User: The target is an AraC-like DNA-binding protein from Luteibacter rhizovicinus.

Target sequence: MPAIDPRYRRIKSYIEKNLDDSELDAASIQAVFGLSRATLYRLFDEVGGITRYIRDSRLTAAYNHLQQHPSCNLTWLLYELGFASERQFQRSFRARFGVSPAQWRERCRHREDGYECVLDFA

Starting minibinder: PSAEDQKQLIAEIQDVTNQLDELNRRGLQDSAEHARLADELRAKLREYRQAFPGGEELRTQLIEAHQLQREARQQ

The two are predicted to dock like this:
Amino acid sequence: MPAIDPRYRRIKSYIEKNLDDSELDAASIQAVFGLSRATLYRLFDEVGGITRYIRDSRLTAAYNHLQQHPSCNLTWLLYELGFASERQFQRSFRARFGVSPAQWRERCRHREDGYECVLDFA
Amino acid sequence: PSAEDQKQLIAEIQDVTNQLDELNRRGLQDSAEHARLADELRAKLREYRQAFPGGEELRTQLIEAHQLQREARQQ
């Protein structure tokens, strides 16, 4: 199982520590850990592959950043986190969280007045 | 890289970001100009990260600029 492979846990930790590096991708991870492409993709197969895992991690980082800093410029944020385009960011964020980045930001601005900023699952 | 170089690169990043925001407001996300500016922003962000590791000053200045704009509107 990939979840018990020590390389999986080390790569996960590395991704989490380097999410704000727009150069973070499968190739850079292969270089750091000395892994073939096939091995890296196999390690992350259960989560939909390394590329999906990185994207989902970036989406979570964007979500948390907007929660902490609801005044943040979205265009800077998406490119700083390595998204390929505004369309990809908007589509992926909505698909994962059920709201647009701007809607989430606006909800978090209201929380500054009322102290609760969480997604309600529908 | 110097403090003046950092200030200049931050200003350039802010400018490109603002131009992209304007194109986005006009619905021009698929334009050639948008593609050029997006490539420029990525290149400048990469340059900044290489010259000024951590990126904390850039994030701080962008947040402060937005907060000052919000405060000015409330007056």
């Amino acid at each position: 199982m990939p979840a018990i492979d020590p390389r999986y846990r080390r790569i996960k930790s590395y991704i989490e520590k380097n999410l704000d590096d727009s150069e973070l991708d499968a190739a850079s991870i292969q270089a750091v850990f000395g892994l073939s492409r096939a091995t890296l993709y196999r390690l992350f197969d259960e989560v939909g592959g390394i590329t999906r895992y990185i994207r989902d991690s970036r989406l979570t980082a964007a979500y948390n950043h907007l929660q902490q800093h609801p005044s943040c410029n979205l265009t800077w944020l998406l490119y700083e986190l390595g998204f390929a385009s505004e369309r990809q960011f908007q589509r992926s964020f909505r698909a994962r969280f059920g709201v647009s980045p701007a809607q989430w930001r606006e909800r978090c601005r209201h929380r500054e007045d009322g102290y609760e900023c969480v997604l309600d699952f529908a | 890289p110097s403090a003046e170089d950092q200030k200049q690169l931050i200003a350039e990043i802010q400018d490109v970001t603002n131009q992209l925001d304007e194109l986005n407001r006009r619905g021009l996300q698929d334009s050639a100009e948008h593609a050029r500016l997006a490539d420029e922003l990525r290149a400048k962000l990469r340059e900044y990260r290489q010259a000024f590791p951590g990126g904390e000053e850039l994030r701080t200045q962008l947040i402060e600029a937005h907060q000052l704009q919000r405060e000015a509107r409330q007056q």

Advisor: All structures and binding changes here are computed, not measured, with outcomes reflecting how a structure prediction model rates each variant's interface.

User: What happens when the binder takes T17A, L20E and L62I?

Advisor: It ranks far lower than the start, with no reliable placement on the target. In the binder's first helix, T17 lies against target T75 and W76, and L20 against T75; L62 in the third helix also meets W76. Shrinking one side chain and charging another plausibly spoils this largely nonpolar patch.

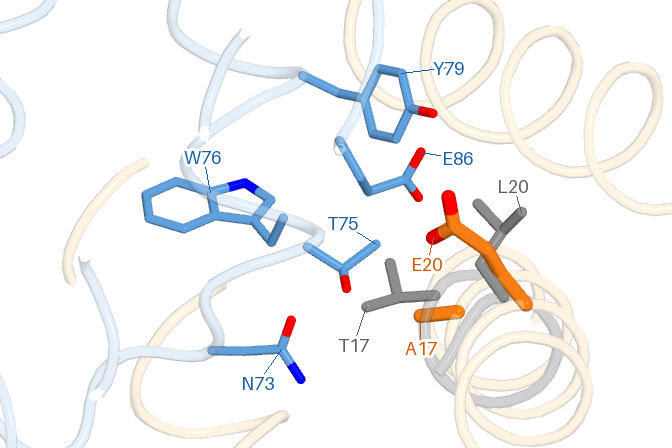
L20E and T17A overlaid on the earlier pose near target T75 and W76, with old side chains gray, new ones orange and target residues blue. Throughout, dashed lines are the polar contacts of just the one model drawn; the text follows the consensus of the predictions, so the two can differ.

User: What about R59E and R70E?

Advisor: The ranking holds level, so the starting design stays. E59 gives up arginine's salt bridges to target D20 and E80, but hydrogen bonds to H65 and still touches W76. R70E removes a positive charge near target R109. Gains and losses may cancel.

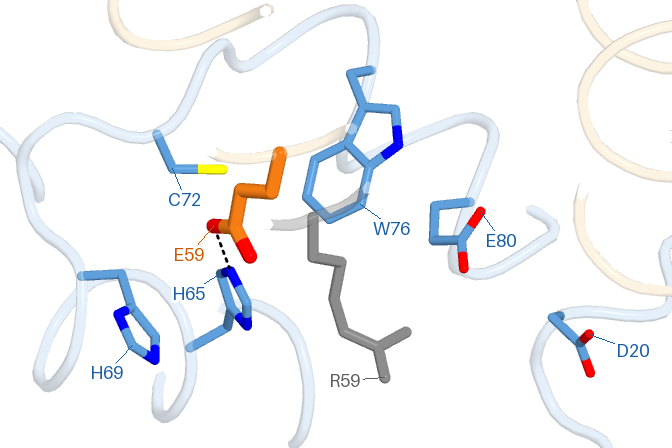
R59E with target D20, H65, W76 and E80.

User: And R59Q with L62M?

Advisor: This pair ranks higher and becomes the best design so far. Neutral Q59 trades the salt bridges for hydrogen bonds to target H65 and H69, while M62 keeps leucine's contact with W76. Binder H66 and Q67 also gain hydrogen bonds, to target R105 and S71. The added polar contacts may help, though neither mutation is tested alone.

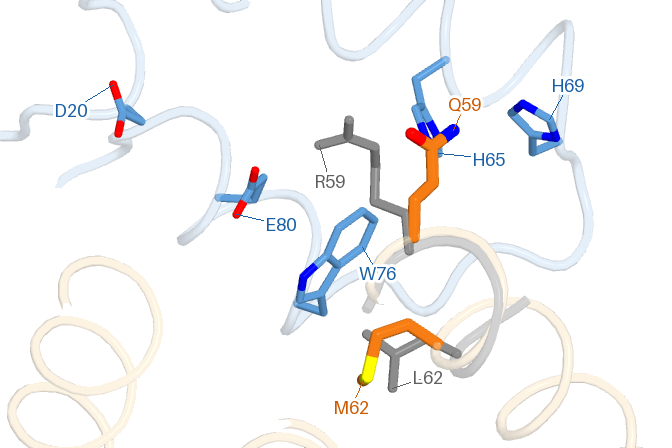
R59Q and L62M with target H65, H69 and W76.

User: What do A11R, Q14L and Q69A do on top of that?

Advisor: They rank about the same and are not kept. Binder positions 11 and 14 have no lasting target contact before or after, and Q69A removes only a glancing touch on target N73.

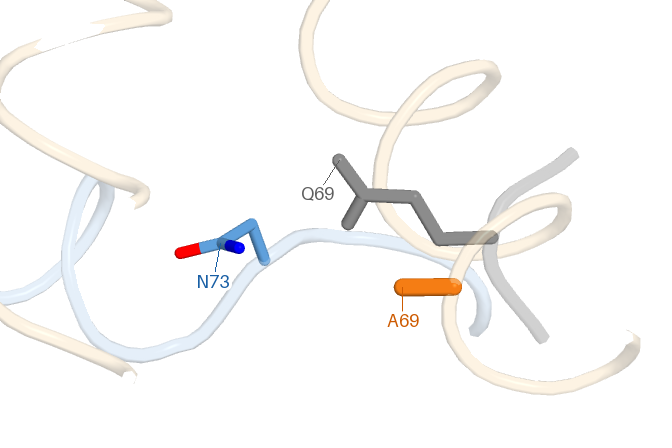
Q69A beside target N73.

User: How does a step with N18D, Q61R and Q69A fare?

Advisor: It ranks far higher, and all three mutations carry forward into the best design so far. Where Q61 made no steady contact, R61 forms a salt bridge with target D20 and a hydrogen bond to the K17 backbone. The binder resettles, bringing its A69, I10, I13 and L45 against target W76 as Q59 and M62 leave that ring. D18 stays unengaged. Arginine meeting an acidic loop is an appealing explanation, but its share is not isolated.

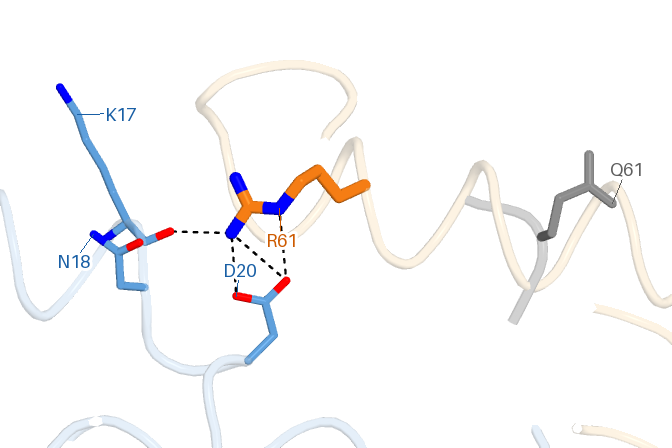
Q61R near target K17 and D20, with the old binder overlaid on the new pose.

User: What follows from D21E and A65S?

Advisor: The design ranks much lower. Binder D21 hydrogen bonds to target N73 and T75, whereas the longer glutamate keeps only the N73 bond and leans on T75. S65 loses alanine's faint touch on target W76, and binder I10, I13 and T17 also leave the ring. The extra length may displace the first helix.

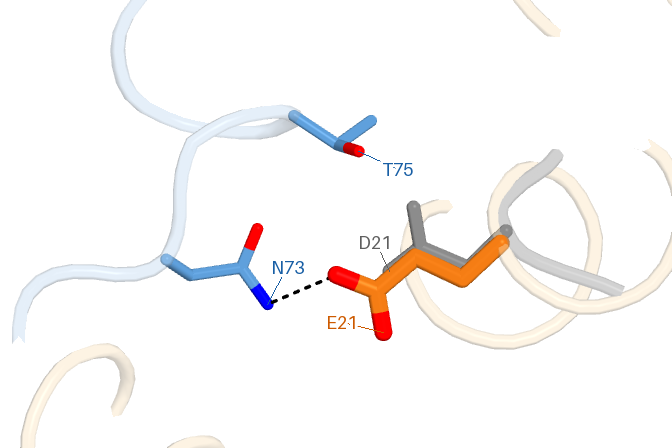
D21E with target N73 and T75.

User: And D21T together with R42I?

Advisor: That ranks far lower too, and the model cannot settle on a binding position. Threonine is shorter than aspartate and uncharged, so it may miss target N73 and T75. In the second helix, isoleucine cannot reproduce R42's hydrogen bond to the target A84 backbone and may fit Y79 less well.

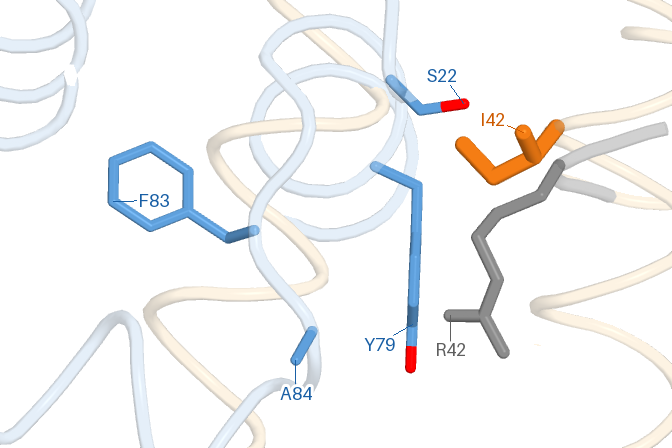
R42I overlaid on the earlier pose near target Y79 and A84.

User: How about D21E, R61N and M62T?

Advisor: The result ranks well below the best design so far. E21 keeps the hydrogen bond to target T75 but not N73, and N61 loses arginine's links to K17 and D20. M62 had been nestled against target H65, E80 and L81; the smaller threonine meets C72 in a rearranged complex. Any of these losses could matter.

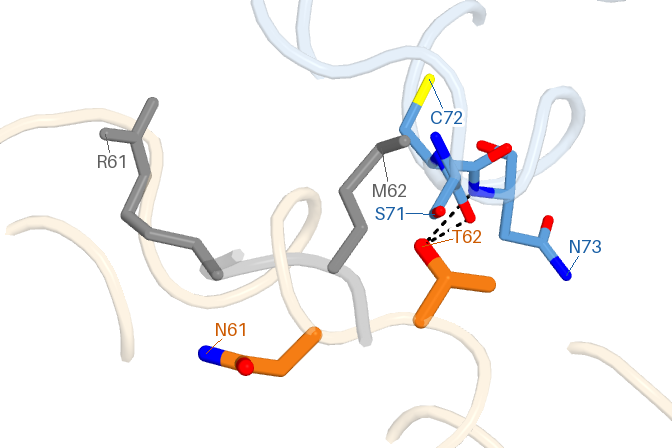
M62T and R61N near target C72, with the old binder overlaid on the new pose.

User: What do E56N, E57P and L58I do?

Advisor: They rank far lower. Both glutamates, in the loop before the third helix, only graze target K17. N56 now hydrogen bonds to target E80, P57 makes no lasting contact, and I58 swaps leucine's site at L19, D20 and L81 for one spanning H65, W76, L77, E80 and L81. Proline and branched isoleucine may distort the start of the helix.

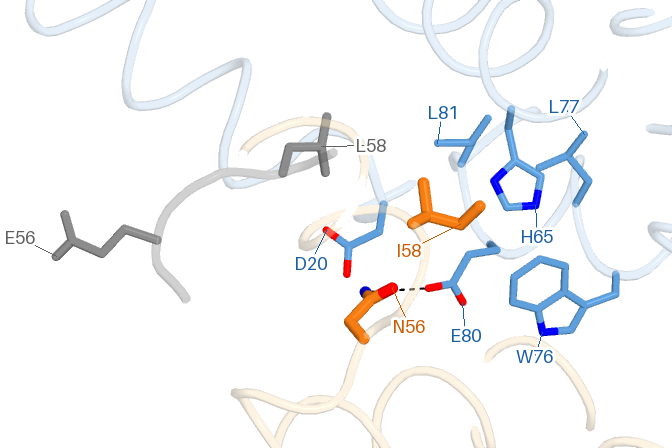
L58I and E56N near target W76 and E80, with the old binder overlaid on the new pose.

User: What comes of I13M, T17L and E56I?

Advisor: The variant ranks much lower. M13 loses isoleucine's contact with target W76, while L17 still meets T75 and W76. I56 settles among target D20, H65, W76, E80 and L81, and binder L58 leaves target L19. The new hydrophobic side chain may draw the binder into a less favorable arrangement.

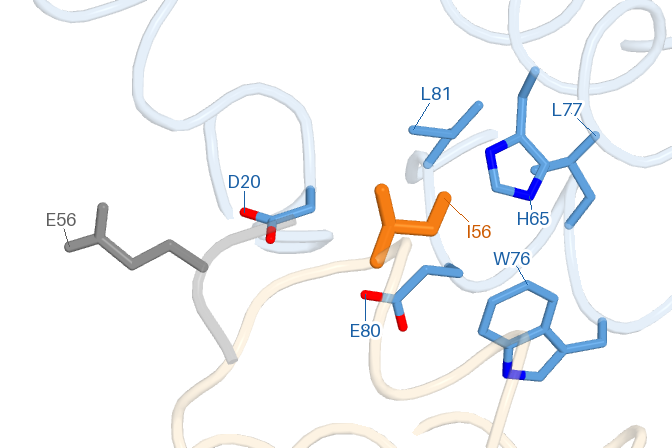
E56I near target H65, W76 and L81, with the old binder overlaid on the new pose.

User: And R42E, R46A and A65S?

Advisor: These rank far lower, leaving no dependable model of the complex. Binder R42 rests on target Y79 and bonds to the A84 backbone, while R46 pairs with target D21 and touches E23. Removing both positive charges and adding a negative one probably suits this acidic surface poorly. A65S alters only a marginal contact.

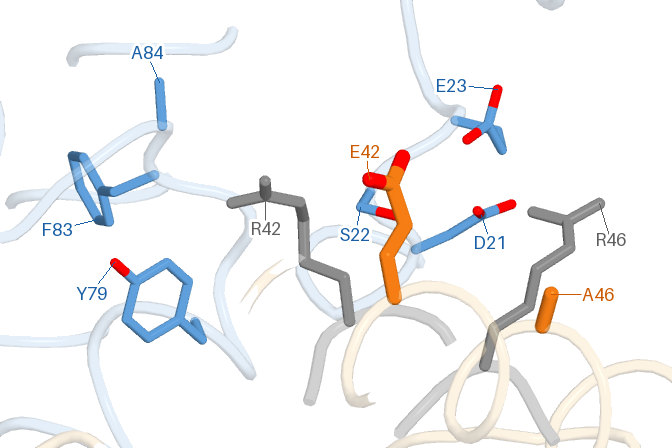
R42E and R46A overlaid on the earlier pose near target D21, E23 and Y79.

User: What about I13E, L45E and R70I?

Advisor: The design ranks far lower, and its placement becomes uncertain. Binder I13 and L45 both cover target W76, with L45 also reaching Y79 and E80. Glutamates would put charge against aromatic rings and near another acid, a likely penalty. R70 had no steady partner to lose.

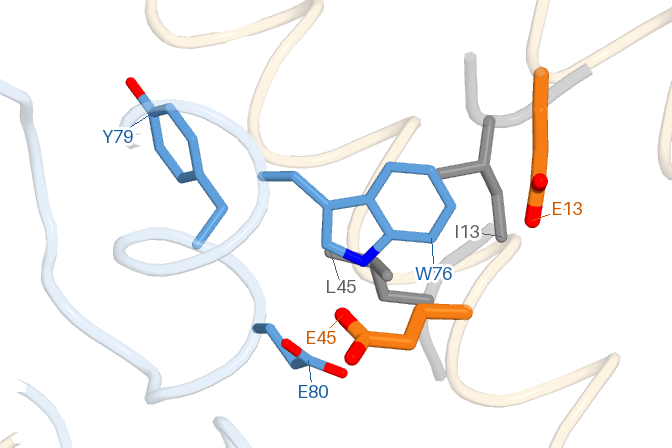
L45E and I13E overlaid on the earlier pose near target W76, Y79 and E80.

User: How do K7I, D21E and R61Q turn out?

Advisor: Together they rank much lower. Position 7 stays clear of the target, and E21 keeps the hydrogen bonds to target N73 and T75. Q61, however, loses arginine's hold on target K17 and D20, and the binder moves. That supports a role for R61, although D21E could also contribute.

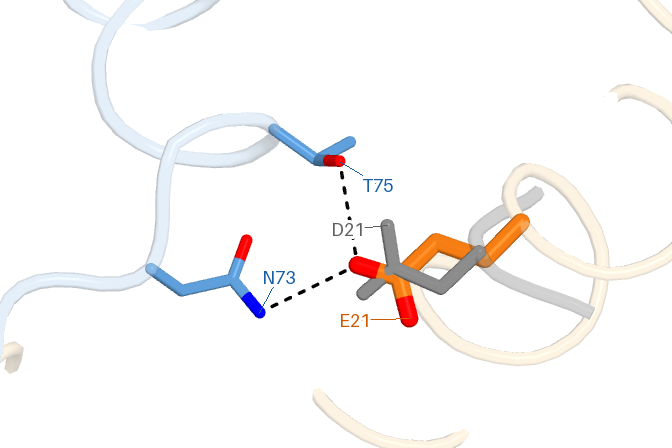
D21E beside target N73 and T75.

User: What happens with Q14L, Q59M and R70Q?

Advisor: The ranking is essentially unchanged, so they are not adopted. M59 exchanges glutamine's hydrogen bonds to target H65 and the A61 backbone for contact with W76. L14 loses a slight brush with that ring, and position 70 stays unengaged. Binder I10, I13 and L45 leave W76 while I63 arrives, so the ring can apparently be covered in different ways.

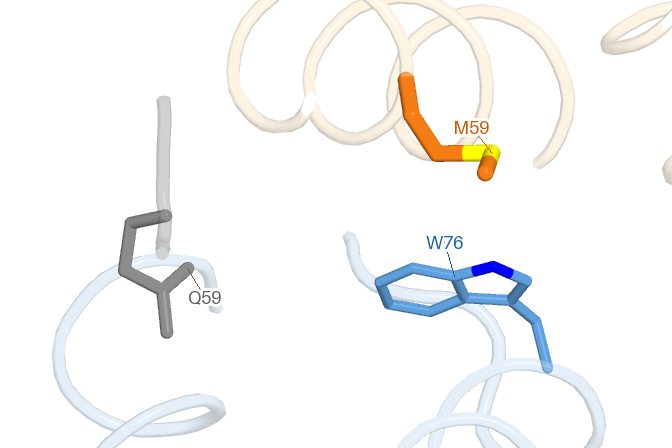
Q59M beside target W76, with the old binder overlaid on the new pose.

User: And R42K, L45V and L58N?

Advisor: This set ranks far lower, with no convincing docked structure. Lysine keeps R42's charge but may miss its bond to target A84, and valine has less reach toward W76 and Y79 than leucine. Polar asparagine seems a poor match for target L19 and L81, which binder L58 covers.

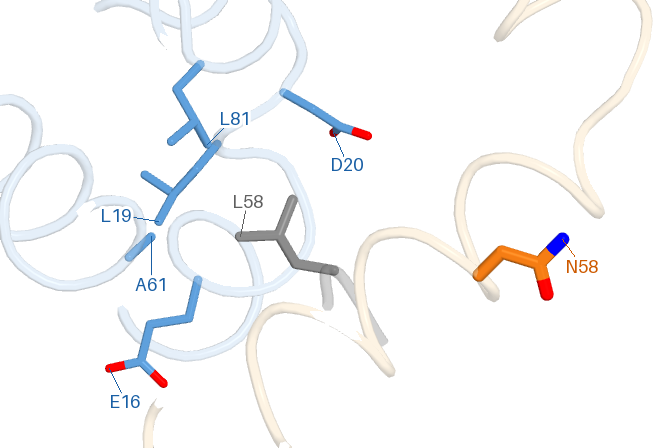
L58N overlaid on the earlier pose near target L19, D20 and L81.

User: What is the effect of L45K and H66Q?

Advisor: The pair ranks much lower, and no trustworthy complex emerges. Lysine brings charge to L45's site against target W76 and Y79, apparently without rescue from nearby E80. Binder H66 hydrogen bonds to target H65, W76 and E80 and lies against C72 and W76, a fit glutamine may not match without a ring.

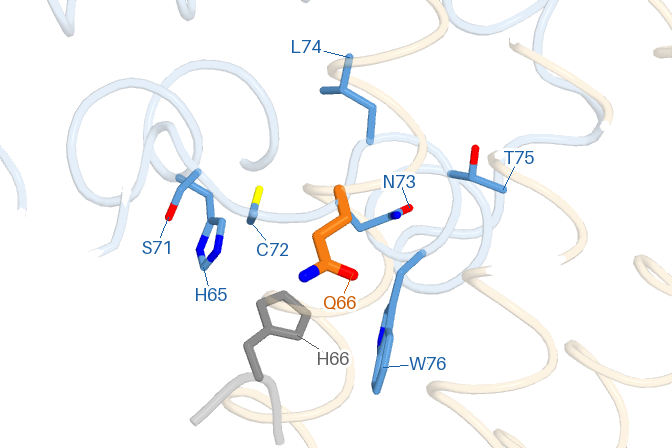
H66Q overlaid on the earlier pose near target H65, C72 and W76.

User: What about L41Q and R49Y?

Advisor: They rank far lower, with the binding position unresolved. Glutamine makes L41's contact site on target Y79 more polar. Tyrosine cannot form R49's salt bridge to target D20 and may also lose its hydrogen bond to N18. Either could explain the drop.

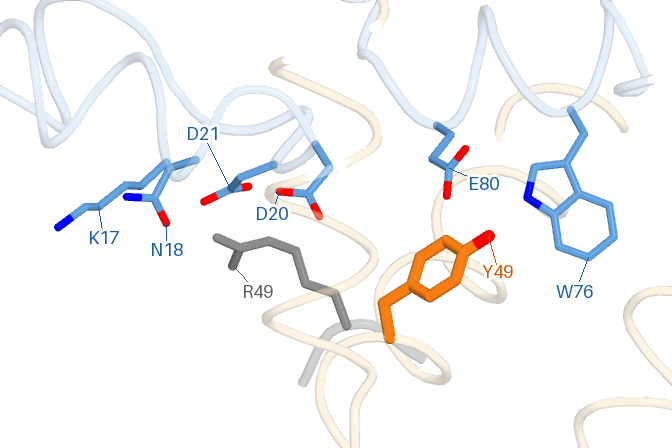
R49Y overlaid on the earlier pose near target N18, D20 and D21.

User: Which design is best overall, and what does this target want?

Advisor: The design carrying N18D, R59Q, Q61R, L62M and Q69A ranks far higher than the start, with a confidently predicted interface.

Final sequence: PSAEDQKQLIAEIQDVTDQLDELNRRGLQDSAEHARLADELRAKLREYRQAFPGGEELQTRMIEAHQLAREARQQ

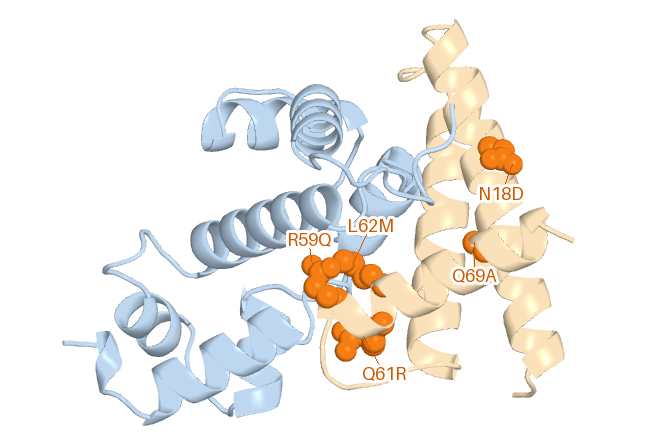
The whole final complex, with the target pale blue, the binder pale orange and side chains that differ from the start as orange spheres.

The predictions favor largely nonpolar cover for target T75, W76 and Y79, supplied by binder I10, I13, T17, L20, L41 and L45, with L58 and M62 against target L81. They favor arginines at binder positions 46, 49 and 61 facing the acidic loop around target D20 and D21, and at 42 beside target Y79 and A84. Binder D21 and H66 supply hydrogen bonds, the former to target N73 and T75, the latter to H65, W76 and E80. Binder positions 11, 14, 59 and 70 appear tolerant.

Because mutations come in groups, individual roles remain inferences. Still, the predictions argue against putting charge on the aromatic patch, replacing those arginines, changing binder D21 even to glutamate, or remodeling the loop before the third helix.